User: How does this starting minibinder sit on its target, a metallo-beta-lactamase domain-containing protein from Gammaproteobacteria?

Target: MPEIHMEGHAFSSRQVGDYQVTALFDGTMAVGFELLAGIDATAAEEIQKSHGVSAPATIDISGYLIRGRGRVMLVDAGTDGRNNAGGGLPDALRALGVAPEDIDTLLLTHGHPDHLGGLLREDGAPAYPHAALCLHPAEAAFWQDEARLMAANERTQRNILLARRTLDGYAPRLRFTDDADIAPGIRAVPLPGHTPGHTGFRIDSGGQRLLIWGDIVHYPFIQTAHPSVTVAFDHDPAQAEATRRTLLAQAAREHLLIAGMHTGRQGFAYVRKADDGYRLIPA

Starting binder: DDDDDDDDDEEEAARAKERTYKLVIKWLRRLIRRNGGNPVVRRRLRRQLRELLRQFRRWQRRFRRRRRR

The predicted pose of the binder on its target:
């Protein structure tokens, strides 16, 4: 099992050519099955229990550290403990001996609280003071849209305001993703639907490949087995389902190593076609 | 009939991308104004705005070429 051990912690890690990619467990979040469309709660619970999930209506939250070629890059930043969920990502970085000042680049998959929540300190300053923040321009637009803010319920308004404050704080160091390499062999991959600017990050180095796919699934056991199952916080559930189906088929066909922000503490998997859907096979 | 659907989809995508760029441009201009007292930050924000506009203009040129075929 490819692990690294630091300060009594075990971290799942993979070498992808010149880059070492380490999963950073942020913690868990309660997500009730009523937030799923296309499956009933009994079936959802049975799937979770059959995979050994003792608290069935919970999801894991992870970020990823990429080190190599003189770069130190962080993919998403966890919750910062918001809504009593997660918050362990900074401690994981510390245990790996990585200070916030060491991060030169932040790769943001999208602007939901469990991904950007750790980007500001309590005093409102950037938690990663030397980092450039990379995100898709459609994601920035999504969170800056005044019409969405004005039409939203209280919970959604809080999320929009958090995202706006966070993006404003990093604006001087903003970098919009495009089709150019972010670093040698590292590219943004638009994977829209969950949000309009939802983005994965692909590493191609030394003939090895990894896709960090963000939030293609939230309940990995349920939504790989049943790709038609969507979550209430998908902005465009139909587009999110289409993106999920396309990517699961591609990953299975190409035997592509994947990582994802809700795919589990082990952090890395392959996709295999199984029955009417897919399974994640731990790498 | 199918050709009409393709043209409508392309027009809708173009309007969506234009809205995206307009929102981000408005946001960057607001931040430039907010940081008027810090020339280093203002210069960086203006550089980002110029790069965004270059990306949008490249897309517009490609879109116009496709429409002419």
């Amino acid at each position: 099992m490819p692990e690294i051990h630091m300060e009594g912690h075990a971290f799942s890690s993979r070498q992808v050519g010149d880059y070492q990619v380490t999963a950073l467990f942020d913690g868990t979040m309660a997500v009730g099955f009523e937030l799923l469309a296309g499956i009933d709660a009994t079936a959802a619970e049975e799937i979770q229990k059959s995979h050994g999930v003792s608290a069935p209506a919970t999801i894991d939250i992870s970020g990823y550290l990429i080190r190599g070629r003189g770069r130190v890059m962080l993919v998403d930043a966890g919750t910062d403990g918001r809504n009593n969920a997660g918050g362990g990502l900074p401690d994981a970085l510390r245990a790996l001996g990585v200070a916030p000042e060491d991060i030169d680049t932040l790769l943001l998959t999208h602007g939901h609280p469990d991904h950007l929540g750790g980007l500001l300190r309590e005093d409102g300053a950037p938690a990663y003071p030397h980092a450039a923040l990379c995100l898709h321009p459609a994601e920035a637009a999504f969170w800056q849209d005044e019409a969405r803010l004005m039409a939203a319920n209280e919970r959604t308004q809080r999320n929009i305001l958090l995202a706006r404050r966070t993006l404003d704080g990093y604006a001087p160091r903003l970098r919009f993703t495009d089709d150019a390499d972010i670093a040698p062999g590292i590219r943004a991959v638009p994977l829209p639907g969950h949000t309009p600017g939802h983005t994965g990050f692909r590493i191609d180095s030394g003939g090895q490949r990894l896709l960090i796919w963000g939030d293609i699934v939230h309940y990995p056991f349920i939504q790989t087995a049943h790709p038609s199952v969507t979550v209430a916080f998908d902005h465009d559930p139909a587009q999110a389902e289409a993106t999920r189906r396309t990517l699961l088929a591609q990953a299975a066909r190409e035997h592509l190593l994947i990582a994802g922000m809700h795919t589990g503490r082990q952090g890395f998997a392959y996709v295999r076609k199984a029955d009417d859907g897919y399974r994640l096979i731990p790498a | 009939d199918d050709d009409d659907d393709d043209d409508d989809d392309e027009e809708e995508a173009a309007r969506a991308k234009e809205r995206t760029y307009k929102l981000v441009i408005k946001w960057l201009r607001r931040l430039i104004r907010r940081n008027g007292g810090n020339p280093v930050v203002r210069r960086r924000l203006r550089r980002q705005l110029r790069e965004l506009l270059r990306q949008f203009r490249r897309w517009q040129r490609r879109f116009r070429r496709r429409r002419r075929r």

Model: Every structure and outcome here is a computed prediction, with no assay behind it. The binder uses two helices. On the first, T20, L23 and V24 gather around target A141, W27 lies against target Q144, L167, L174 and F176, and W27 and R34 make polar contacts with target D168. The second helix follows target A171 to F176. All residues mentioned with numbers above 100 are the target's.

User: Binder Y21 has no consistent contact with the target. What does Y to F at position 21 do?

Model: Predicted affinity is essentially unchanged. F21 also stays off the target, so the hydroxyl seems unimportant.

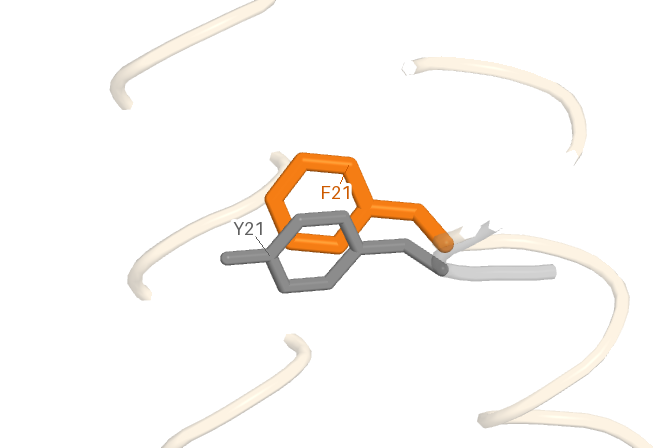
Y to F at position 21, with no target residue near enough to draw; close-ups show old side chains gray, new ones orange and target residues blue. Throughout, dashed lines are the polar contacts of just the one model drawn; some don't hold up in repeat predictions, and the text doesn't count them.

User: Q55 grazes target F176 and D178. What about Q to L at position 55?

Model: It ranks higher and becomes the best design so far. L55 only brushes D178, while binder W27 replaces L31 against A171. These small shifts don't explain the gain.

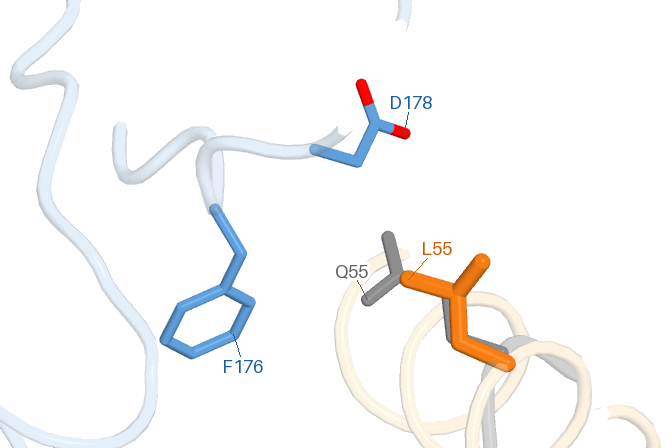
Q to L at position 55, with target F176 and D178.

User: Next come T to L at position 20 and L to K at position 31. T20 rests against target P137, A138 and A141, and L31 lightly touches D168 and A171.

Model: The predicted effect is strongly negative, and no reliable binding arrangement emerges. Leucine may crowd the first site, or lysine may be awkward at the second; the pair leaves this unresolved.

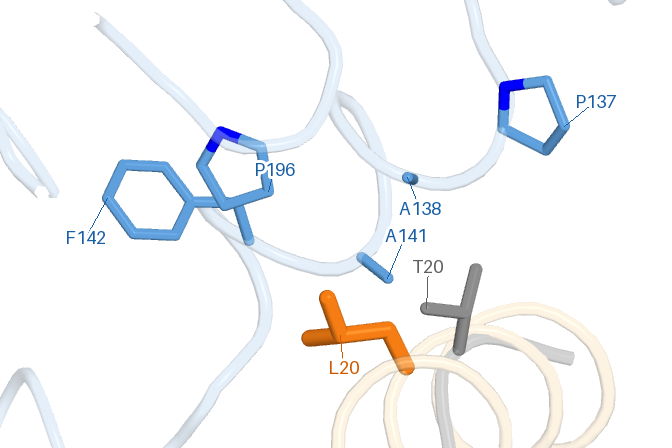
T to L at position 20, with target P137, A138, A141, F142 and P196.

User: R30 hydrogen-bonds to target Q144 near the positive R164, and L45 lies against A171 and P172. How about R to F at position 30 with L to K at position 45?

Model: This candidate ranks far lower and cannot be placed with confidence. Phenylalanine cannot make that hydrogen bond, and lysine brings charge to a nonpolar contact. Either could be responsible.

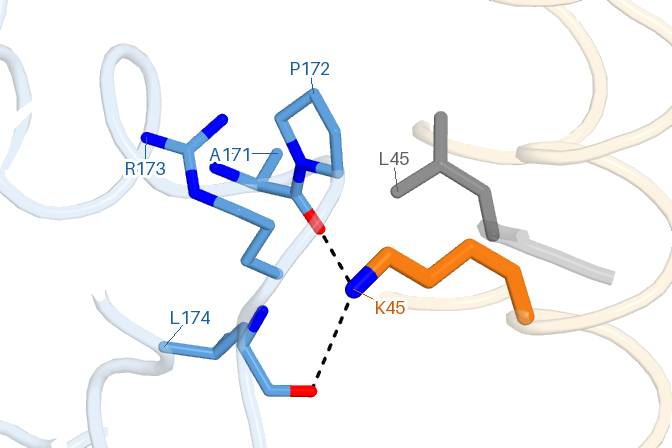
L to K at position 45, with target A171, P172, R173 and L174.

User: And T to F at position 20 alone, where threonine meets target P137, A138 and A141?

Model: That is predicted to diminish binding. F20 keeps A138 and A141 but trades P137 for P196, suggesting that the ring is too bulky to settle where threonine does.

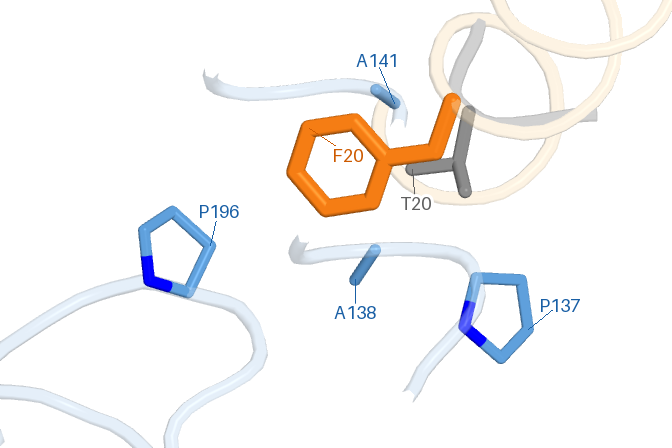
T to F at position 20, with target P137, A138, A141 and P196.

User: R19 makes no lasting contact, and L23 leans on target A141 and D145. What follows from R to K at position 19 plus L to I at position 23?

Model: The result is expected to be a stronger binder, and both mutations enter the best design so far. K19 forms a salt bridge with D145, and I23 adds Q144 to leucine's contacts. Charge pairing and snugger packing are both plausible causes, and they can't be separated here.

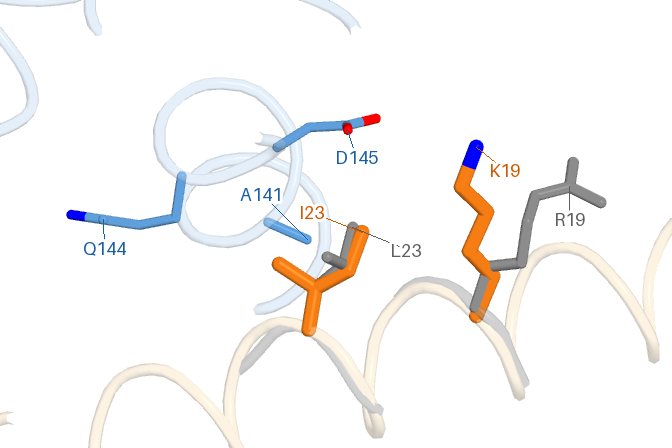
R to K at position 19 and L to I at position 23, with target A141, Q144 and D145.

User: P39, in the second helix, is clear of the target. What about P to G at position 39?

Model: The predicted effect is neutral. Glycine makes no contact either, and its extra flexibility appears to matter little.

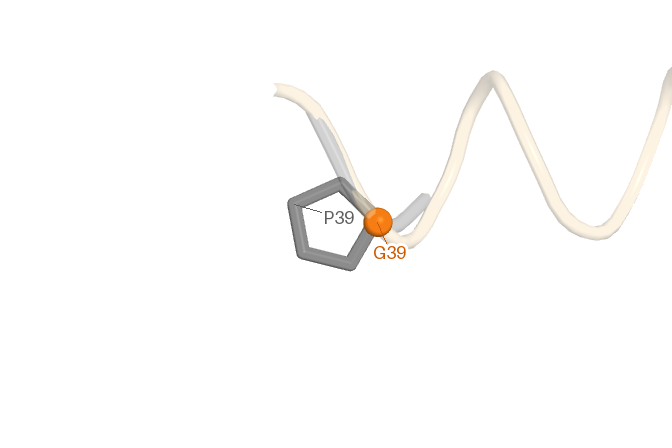
P to G at position 39, with no target residue near enough to draw.

User: What of E to D at position 11 together with Y to F at position 21? Neither old residue engages the target.

Model: The candidate ranks about level with the best design so far, which stays. Both new residues remain outside the interface. Elsewhere, binder R62 gains a salt bridge with D179, to no evident benefit.

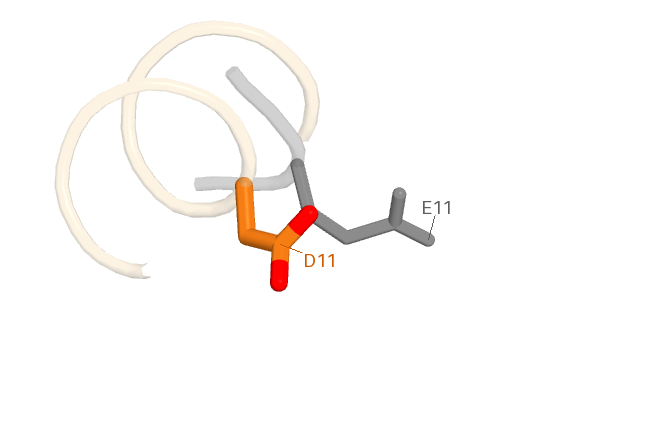
E to D at position 11, with no target residue near enough to draw.

User: R44 sits against target P172, close to the positive R173. How does R to W at position 44 fare?

Model: Predicted affinity is higher, making this the best design so far. W44 lies along P172 through R175 and hydrogen-bonds to the backbone of P172 and L174, while binder Q48 loses its bond to L174. Removing the repulsion from R173 may explain the gain; the new contacts alone don't prove that the ring is needed.

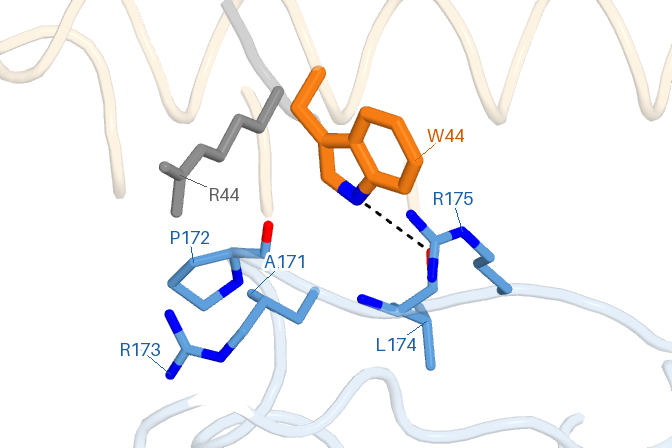
R to W at position 44, with target A171 through R175.

User: Then consider K to M at position 17 with W to Q at position 44. K17 is off the interface, and W44 has those contacts along P172 through R175.

Model: Predicted affinity barely moves, so K17 and W44 stay. M17 contacts nothing, and Q44 keeps only its packing against P172. Since glutamine and tryptophan are both uncharged, losing arginine's charge probably matters more than broad contact, though the accompanying mutation leaves some doubt.

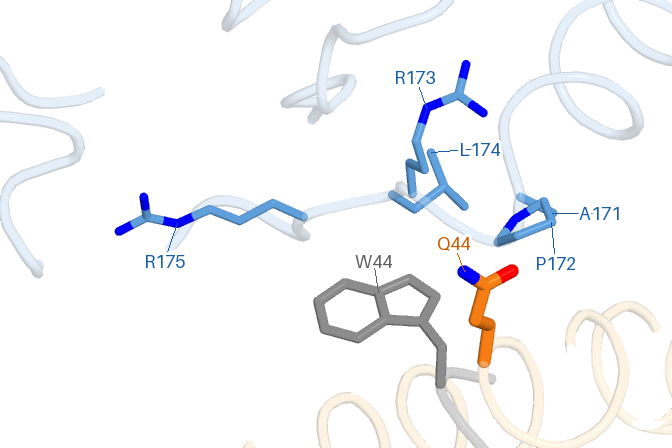
W to Q at position 44, with target A171 through R175.

User: Q48 now just skims target L174, R175 and F176. What happens with Q to F at position 48?

Model: It is expected to be a much weaker binder. F48 meets F176, but binder L28 loses F176, L52 loses P137, and W44 loses its hydrogen bond to L174. The ring likely displaces its neighbors.

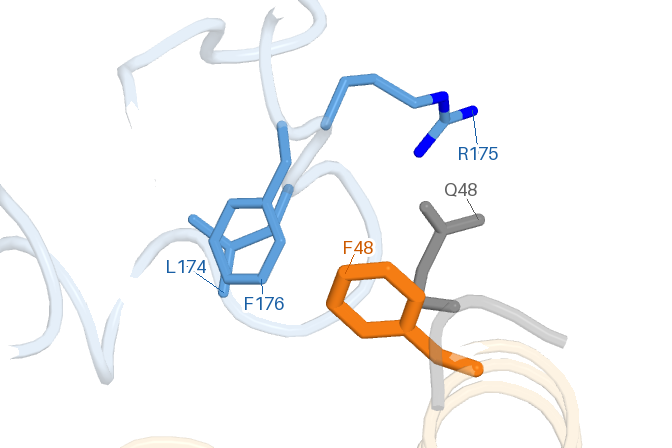
Q to F at position 48, with target L174, R175 and F176.

User: What about T to A at position 20, again beside target P137, A138 and A141?

Model: It ranks much the same, and threonine stays. A20 only grazes A141, while binder V24 picks up A140. This position apparently tolerates shrinking better than added bulk.

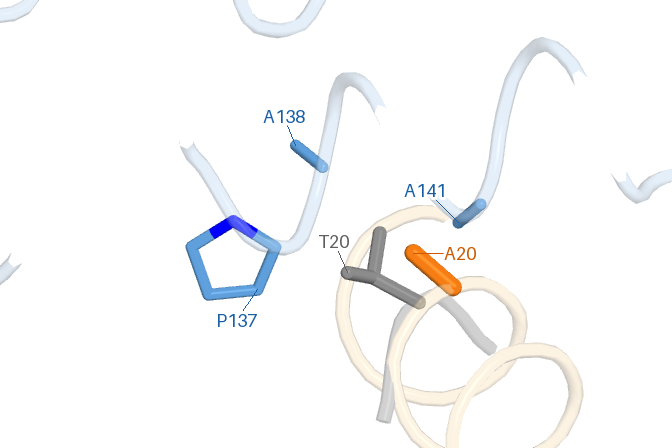
T to A at position 20, with target P137, A138 and A141.

User: L52 rests against target P137, and L55 brushes D178. How do L to Q at position 52 and L to E at position 55 compare?

Model: No real change is predicted, and both leucines are kept. Q52 meets F176 instead, and E55 makes no consistent contact. This end of the helix seems to accept polar residues, so nonpolar packing is a poor explanation for the earlier gain at 55.

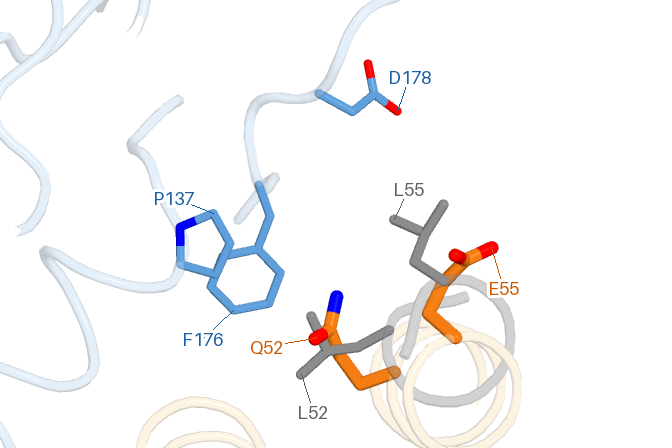
L to Q at position 52 and L to E at position 55, with target P137, F176 and D178.

User: L31 nestles against target D168 and A171. What does L to F at position 31 do?

Model: It is predicted to diminish binding sharply, leaving no trustworthy model of the complex. The space probably suits leucine's shape and cannot take a rigid ring. The earlier lysine may also have fit poorly, though it never appears alone.

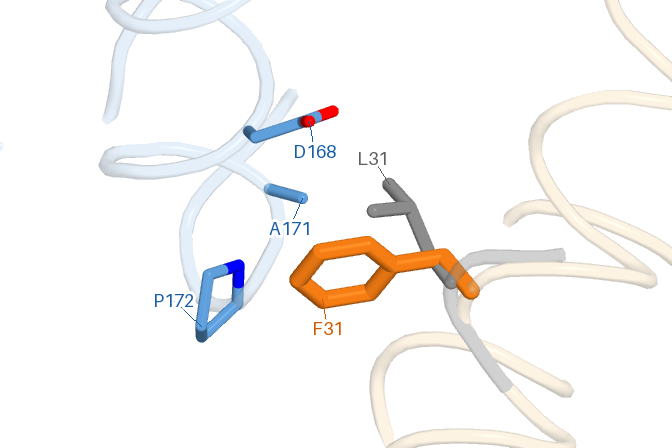
L to F at position 31, with target D168, A171 and P172.

User: I23 contacts target A141, Q144 and D145, and L45 contacts A171. What about I to R at position 23 with L to F at position 45?

Model: Predicted affinity is far lower, with no dependable placement on the target. Both mutations put larger side chains against alanines, so crowding is plausible, but neither can be singled out.

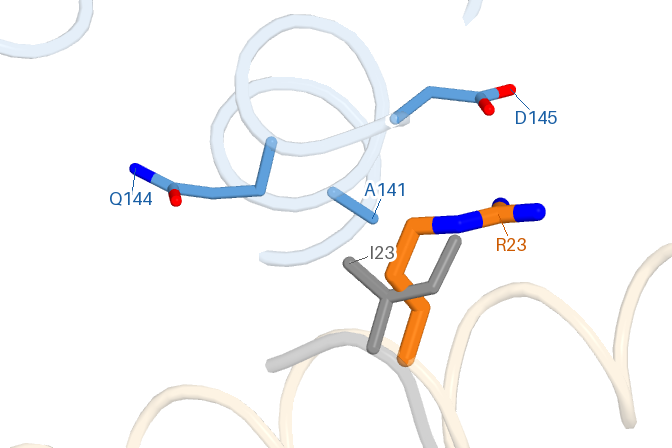
I to R at position 23, with target A141, Q144 and D145.

User: Which design is best overall?

Model: The one carrying R to K at position 19, L to I at position 23, R to W at position 44 and Q to L at position 55. It ranks far higher than the start, with a confidently predicted interface.

Final binder: DDDDDDDDDEEEAARAKEKTYKIVIKWLRRLIRRNGGNPVVRRWLRRQLRELLRLFRRWQRRFRRRRRR

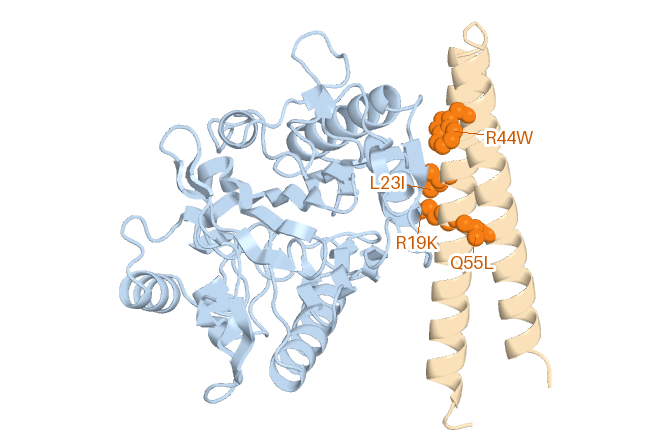
The final complex, with the target pale blue, the binder pale orange and side chains that differ from the start as orange spheres.

User: What does this target want from a binder?

Model: The predictions favor a mostly nonpolar center with polar contacts around it. Binder V24, W27 and L28 meet target F176, with W27 also covering L167 and L174. At the edges, K19 pairs with D145, R34 with D168, and R30 hydrogen-bonds to Q144. Positions 24, 27, 28 and 34 are never varied, so their roles rest on modelled contacts.

The preferred side chains are small at 20, leucine at 31, glutamine at 48, and uncharged at 44, near target R173. Isoleucine at 23 and leucine at 45 are worth keeping, though the evidence comes from paired mutations. Positions 52 and 55 appear more forgiving. Above all, the predictions argue against bulky rings at 20, 31 and 48, where phenylalanine on its own lowers predicted affinity.